# Substitutions at the interface of a minibinder with uroporphyrin-III C-methyltransferase

Target, uroporphyrin-III C-methyltransferase from Hyphomicrobium sp. GJ21: MPRKSVPVSHLRLKRAYEPAAPEDGMRILVDRLWPRGISKKKASLDEWEKEIAPSTELRQWFDHDPERWTEFQRRYRSELQDHVDILDHIRALARKQTVTLVYSAHDEKHNDAVVLKDVLMEENKSSR

Starting minibinder, 64 residues: QRYYYYQQMRIYRYLYRLLERGKKLSPEEEALYEQSEEVWDEFLEIPEEEMTEEDREYRRKYYQ

The site centres on a target loop running from Leu33 to Ser39, which offers hydrophobic side chains, the charge of Arg36 and accessible backbone. Beside it lie the target's helical residues Lys40 to Lys42, Thr56, Arg59 and Gln60. In the starting binder, helix 1 lays Tyr16 against target Leu33, Trp34 and Arg36, while helix 2 brings Asp41, Leu44 and Glu45 to the target stretch from Gly37 to Lys41.

All structures and outcomes here are computed predictions, and no binding has been measured. Each mutant is built on and compared with the reference, the best design up to that point. Substitutions always refer to the binder.

## Helix 2 and the target loop

The model indicates that p.Glu30Gln, p.Asp41Glu, p.Leu44Ile and p.Ile46Glu together weaken the interface. The binder adopts a different pose, in which Glu41 forms a salt bridge with target Lys40, whereas Asp41 hydrogen-bonds to that residue's backbone. Binder residue 44 leaves target Gly37, Ile38 and Ser39 for Trp34, Lys40 and Trp48. The other substituted positions make no lasting contact, so the longer acid or the β-branched isoleucine may be what fits poorly.

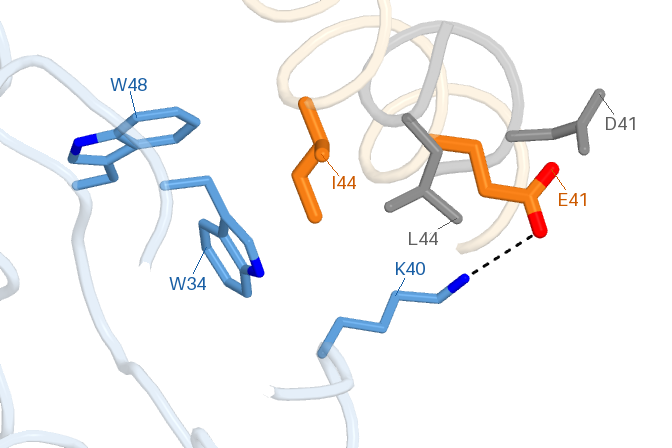
The p.Leu44Ile and p.Asp41Glu substitutions near target Trp34, Lys40 and Trp48, with the old binder laid onto the new pose (old side chains gray, new ones orange, target residues blue). Here and below, any dashes link polar atoms that lie close in one sampled model; the description keeps to bonds found in a majority of the models.

Introducing p.Trp40Tyr likely makes a better binder than the reference. Tryptophan only grazes target Gly37, whereas tyrosine hydrogen-bonds to its backbone. Glycine leaves its main chain accessible, and a hydroxyl at the tip of a ring seems well placed to reach it. This mutant becomes the reference.

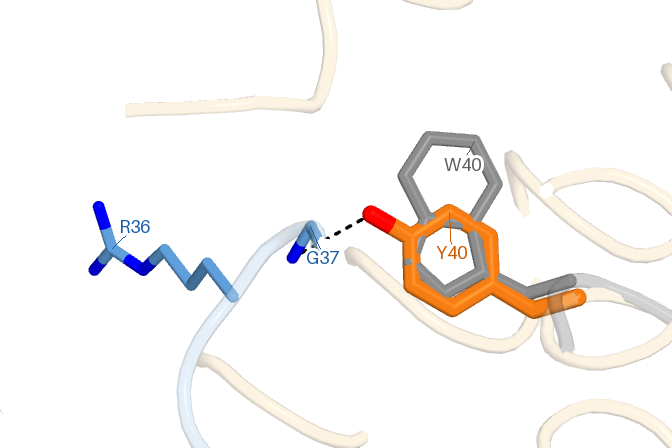
The p.Trp40Tyr substitution beside target Arg36 and Gly37.

## Helix 1 and its surroundings

The binder bearing p.Arg13Tyr and p.Glu28Arg is predicted to engage the target about as tightly as the reference does. Neither original residue has a persistent contact; Tyr13 merely brushes target Arg36, and Arg28 finds no partner. Binder Tyr63 loses its packing against target Tyr17 at no evident cost. Such ties leave the reference unchanged.

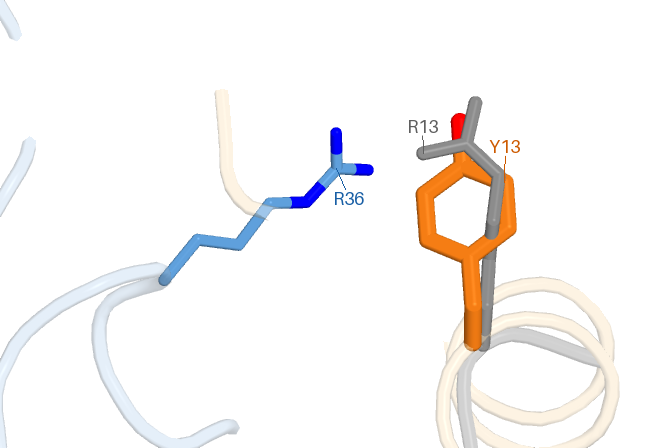
The p.Arg13Tyr substitution beside target Arg36.

With p.Arg17Lys, p.Leu19Arg, p.Arg21Glu and p.Asp41Ala, the binder is expected to grip the target far worse. The mutant cannot be placed reliably, so only the former contacts offer clues. Binder Leu19 rests on target Leu33, Arg21 skims target Thr56 and Gln60, and Asp41 bonds to the backbone of target Lys40. A charge at a hydrophobic contact and the loss of that bond are both plausible causes.

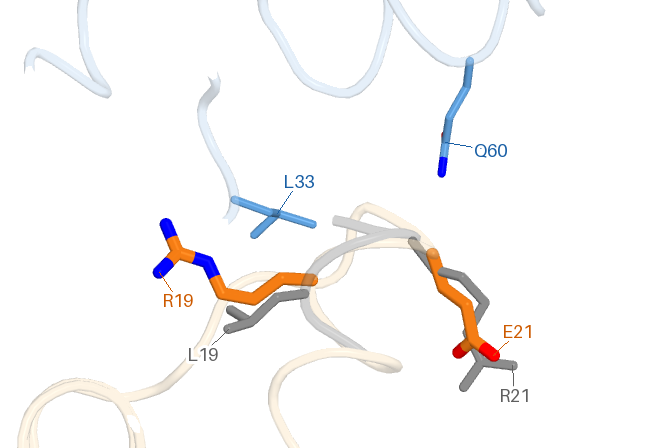
The p.Leu19Arg and p.Arg21Glu substitutions with target Leu33 and Gln60.

## Target Ser39 and the binder's periphery

According to the model, p.Tyr33Phe and p.Glu45Asp leave the interface about as strong as before. Binder residue 33 gives up a marginal contact with target Leu33. The shorter Asp45 no longer packs against target Ser39, but retains the hydrogen bond to it and still lies against target Lys41. The salt bridge from binder Glu38 to target Lys40 and the contact of binder Tyr63 with target Tyr17 disappear without apparent net penalty.

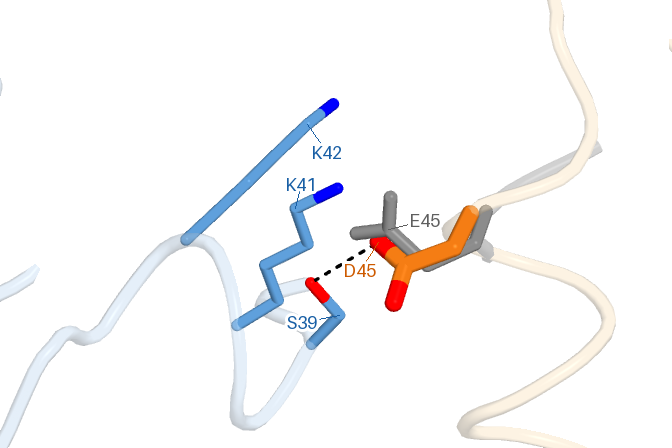
The p.Glu45Asp substitution with target Ser39, Lys41 and Lys42.

Placing p.Gln7Lys in the binder likely leaves it on par with the reference. Neither side chain at this helix 1 position holds a contact with the target. Binder Tyr63 again parts from target Tyr17, suggesting that this packing is dispensable.

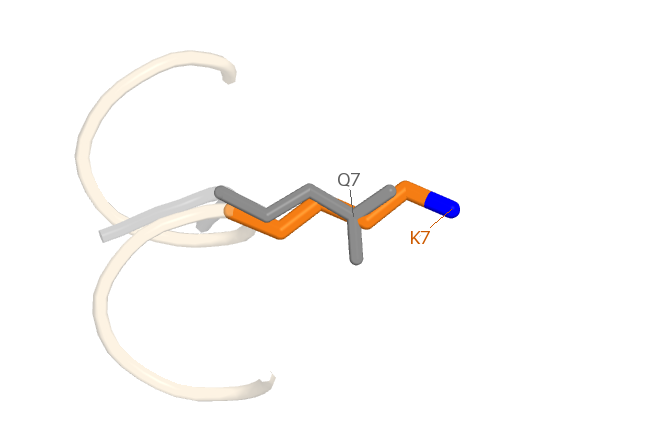
The p.Gln7Lys substitution, with no target residue near enough to be drawn.

The binder bearing p.Gln1Ser, p.Tyr12Gln, p.Glu37Asp and p.Glu45Asp is computed to engage the target more tightly than the reference does. Binder residues 12 and 37 exchange glancing contacts with target Trp34 for polar ones: Gln12 hydrogen-bonds to target Arg36, and Asp37 forms a salt bridge with target Lys40. Asp45 keeps its bond to target Ser39, and Ser1 remains unengaged.

Elsewhere, binder Tyr40 settles against target Arg36, and the backbones of binder Tyr62 and Leu44 bond to target Arg36 and Lys42, respectively. Binder Glu20 and Glu38 lose their salt bridges to target Arg36 and Lys40. Since p.Glu45Asp also occurs in a tied mutant, Gln12 and Asp37 are the likelier contributors, though neither is tested alone. All four substitutions are carried forward.

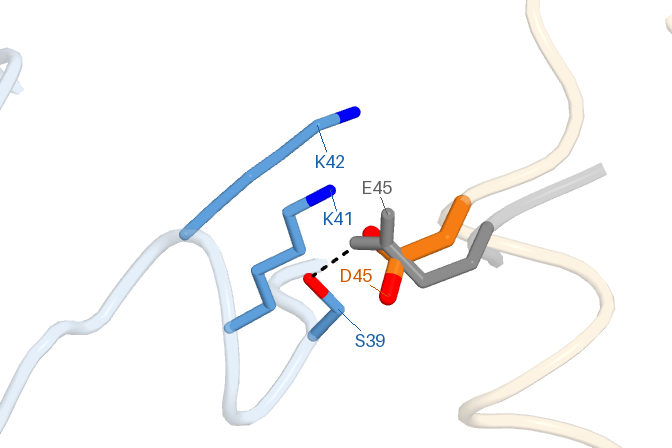
The p.Glu45Asp substitution in this mutant, beside target Ser39, Lys41 and Lys42.

## Binder Leu44 and its neighbours

With p.Tyr16Ala, p.Leu19Ile, p.Arg21Gln and p.Leu44Met, the predicted grip on the target is far worse. No dependable pose emerges. Alanine lacks the ring with which Tyr16 covers target Leu33, Trp34 and Arg36, and the hydroxyl that bonds to the Trp34 backbone. Methionine also puts a more flexible chain where Leu44 meets target Gly37 to Ser39. These changes probably matter more than those at the lightly engaged binder positions 19 and 21.

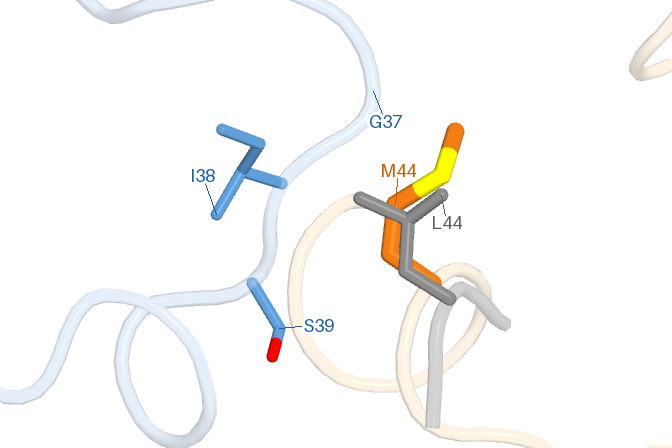
The p.Leu44Met substitution with target Gly37, Ile38 and Ser39.

The model finds that p.Asp45Leu weakens the interface. Leucine lies against target Ser39 and Lys41, but its side chain cannot hydrogen-bond to the serine. The backbone bond from binder Leu44 to target Lys42 also goes, as does the contact of binder Tyr63 with target Tyr17. Because both glutamate and aspartate serve here, the position appears to favor a negatively charged acceptor near the target's lysines.

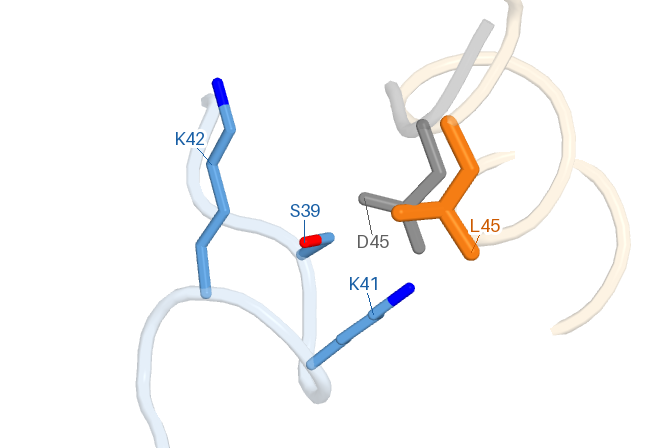
The p.Asp45Leu substitution with target Ser39, Lys41 and Lys42.

Combining p.Gln12Leu, p.Gly22Lys, p.Asp37Tyr and p.Leu44Asp likely gives a far poorer binder than the reference. Its placement is uncertain, but it lacks the polar side chains that link binder positions 12 and 37 to target Arg36 and Lys40. It also adds bulk where Gly22 skirts target Thr56, and a carboxylate, costly to bury, where Leu44 covers the loop. Any of these could contribute.

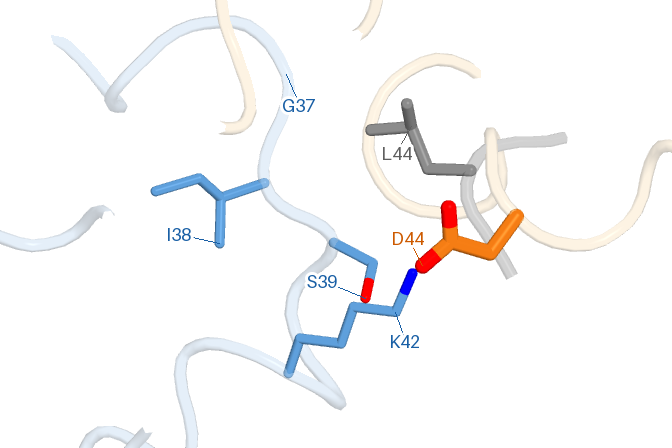
The p.Leu44Asp substitution near target Gly37, Ile38, Ser39 and Lys42, with the mutant laid onto the earlier design's pose.

## Around target Arg36

The binder bearing p.Gln64Asn is expected to engage the target about as tightly as the reference does. The terminal glutamine lightly touches target Arg36 and His106, and the shorter asparagine reaches only Arg36. So faint a contact with the histidine presumably adds little.

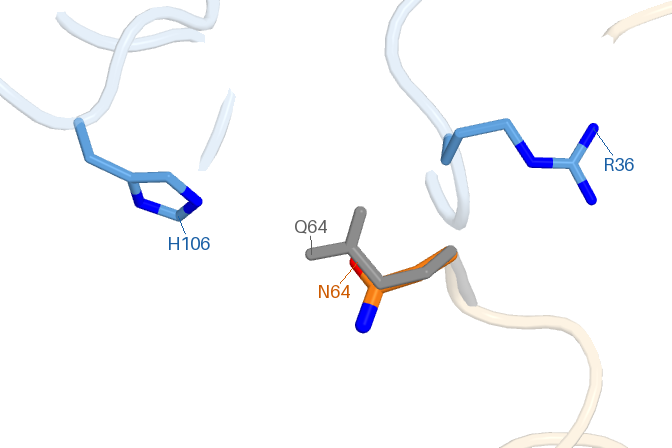
The p.Gln64Asn substitution with target Arg36 and His106.

With p.Gln12Glu and p.Leu19Ala, the modelled binder grips the target worse. Glu12 turns the hydrogen bond with target Arg36 into a salt bridge, Ala19 stays in slight contact with target Leu33, and binder Tyr63 leaves target Tyr17. These contacts do not readily explain the decline, but a new charge pair is evidently no guarantee of improvement.

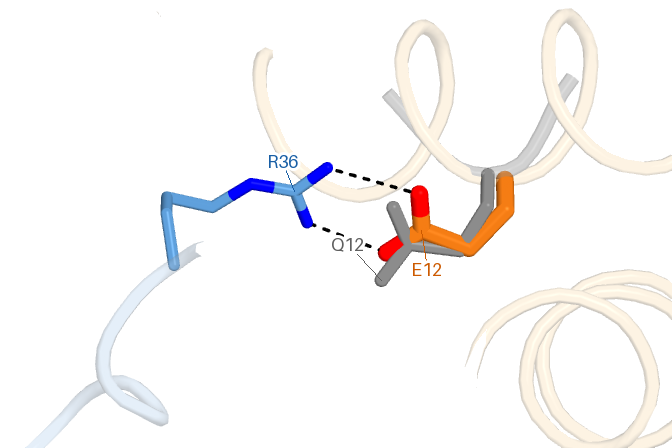
The p.Gln12Glu substitution beside target Arg36.

In the model, p.Gln12Ser, p.Arg21Met, p.Tyr40Leu and p.Leu44Tyr greatly weaken the interface. Ser12 loses hold of target Arg36, Leu40 of target Arg36 and Gly37, and binder Tyr16 of target Trp34. Tyr44 preserves the contacts of leucine, which points to binder positions 12 and 40 as the likelier causes. New hydrogen bonds, from the Met21 backbone to target Gln60 and from binder Arg59 to the target Gly37 backbone, do not compensate.

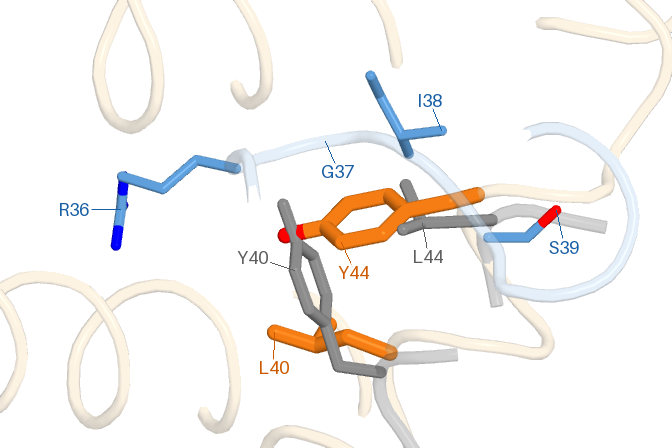
The p.Leu44Tyr and p.Tyr40Leu substitutions with target Arg36, Gly37, Ile38 and Ser39.

Introducing p.Tyr16Asn and p.Tyr40Arg likely yields a much poorer binder than the reference. Asn16 retains none of the tyrosine's contacts. Arg40 shifts from target Arg36 and Gly37 to Trp34 and the Ile38 backbone. Target Arg36 regains its salt bridge with binder Glu20 but loses its bonds to binder Gln12 and Tyr62, and binder Leu44 loses its bond to target Lys42. The tyrosines may therefore support the surrounding polar network as well as their own contacts.

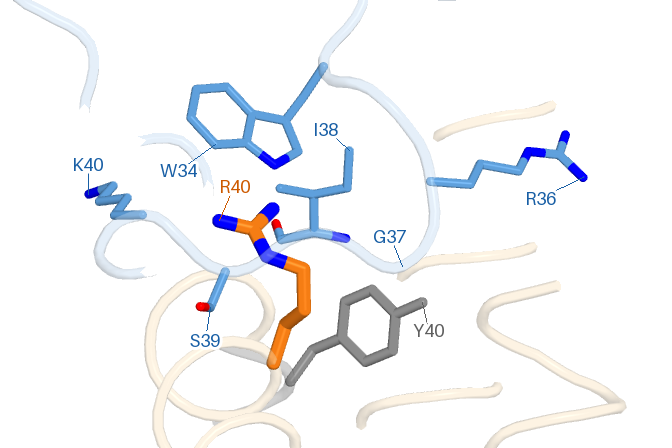
The p.Tyr40Arg substitution with target Trp34 and Arg36 to Lys40.

## The binder's tail and outlying positions

The binder bearing p.Tyr3Glu and p.Tyr63Thr is predicted to engage the target more tightly than the reference does. Where Tyr63 leans on target Tyr17 and Gly37, Thr63 forms a backbone-to-backbone hydrogen bond with Gly37. Binder Tyr40 gains a hydrogen bond to target Arg36, although the bond from binder Leu44 to target Lys42 is lost. The smaller threonine may let the tail approach the loop more closely. Binder position 3 has no stable contact in either form, but its new charge could also suit this basic site. Both substitutions enter the reference.

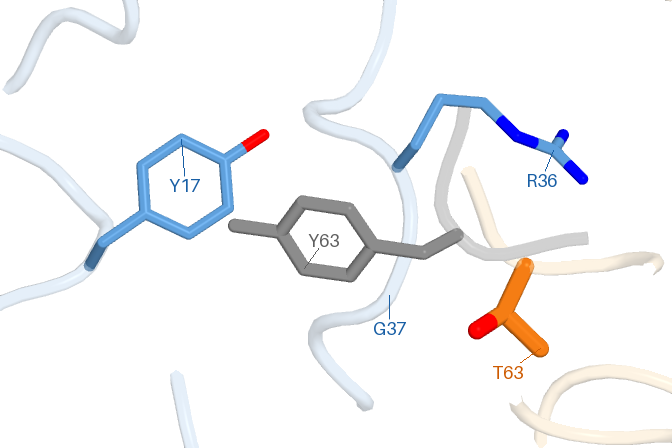
The p.Tyr63Thr substitution with target Tyr17, Arg36 and Gly37.

With p.Glu28Arg, the computed grip on the target is about the same. Neither residue keeps a contact with the target, which probably explains why the charge reversal is tolerated. The substitution is not retained.

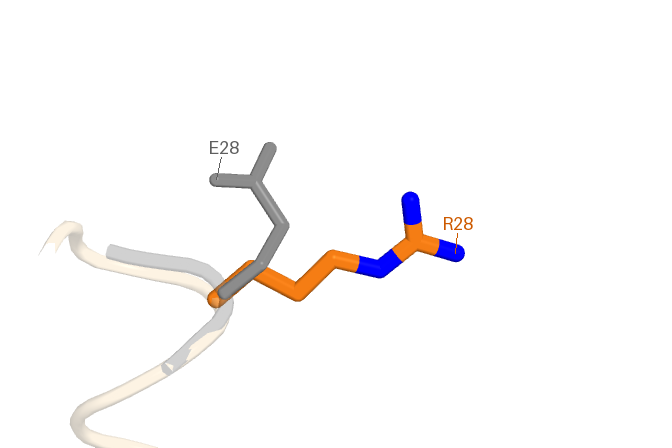
The p.Glu28Arg substitution, with no target residue close enough to be drawn.

## The interface as a whole

The best design carries p.Gln1Ser, p.Tyr3Glu, p.Tyr12Gln, p.Glu37Asp, p.Trp40Tyr, p.Glu45Asp and p.Tyr63Thr. It is predicted to be a far better binder than the starting design, and its interface is modelled with confidence.

Its sequence is: SREYYYQQMRIQRYLYRLLERGKKLSPEEEALYEQSDEVYDEFLDIPEEEMTEEDREYRRKYTQ

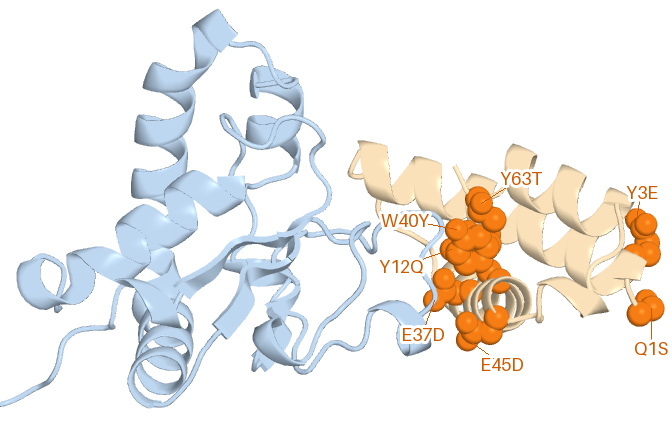
The whole final complex, with the target pale blue, the binder pale orange and side chains that differ from the start as orange spheres.

The predictions favor a binder that both covers the target loop and hydrogen-bonds to its backbone. Tyrosine does this at binder positions 16 and 40, reaching target Trp34 and Gly37, although only position 40 is tested alone. Binder Leu44 supplies hydrophobic packing over target Gly37 to Ser39, and the tail bearing Thr63 offers its own backbone to target Arg36 and Gly37. Around this core, the favored binder residues are a neutral Gln12 for target Arg36, short acids at 37 and 41 for target Lys40, and an acid at 45 for target Ser39.

The predictions disfavor replacing that last acid with leucine. On the less direct evidence of combined substitutions, they also disfavor removing binder Tyr16 or Tyr40, altering Asp41, or placing a charge at position 19 or 44. Changes confined to binder positions with little or no contact, such as 7, 28 and 64, make no appreciable difference.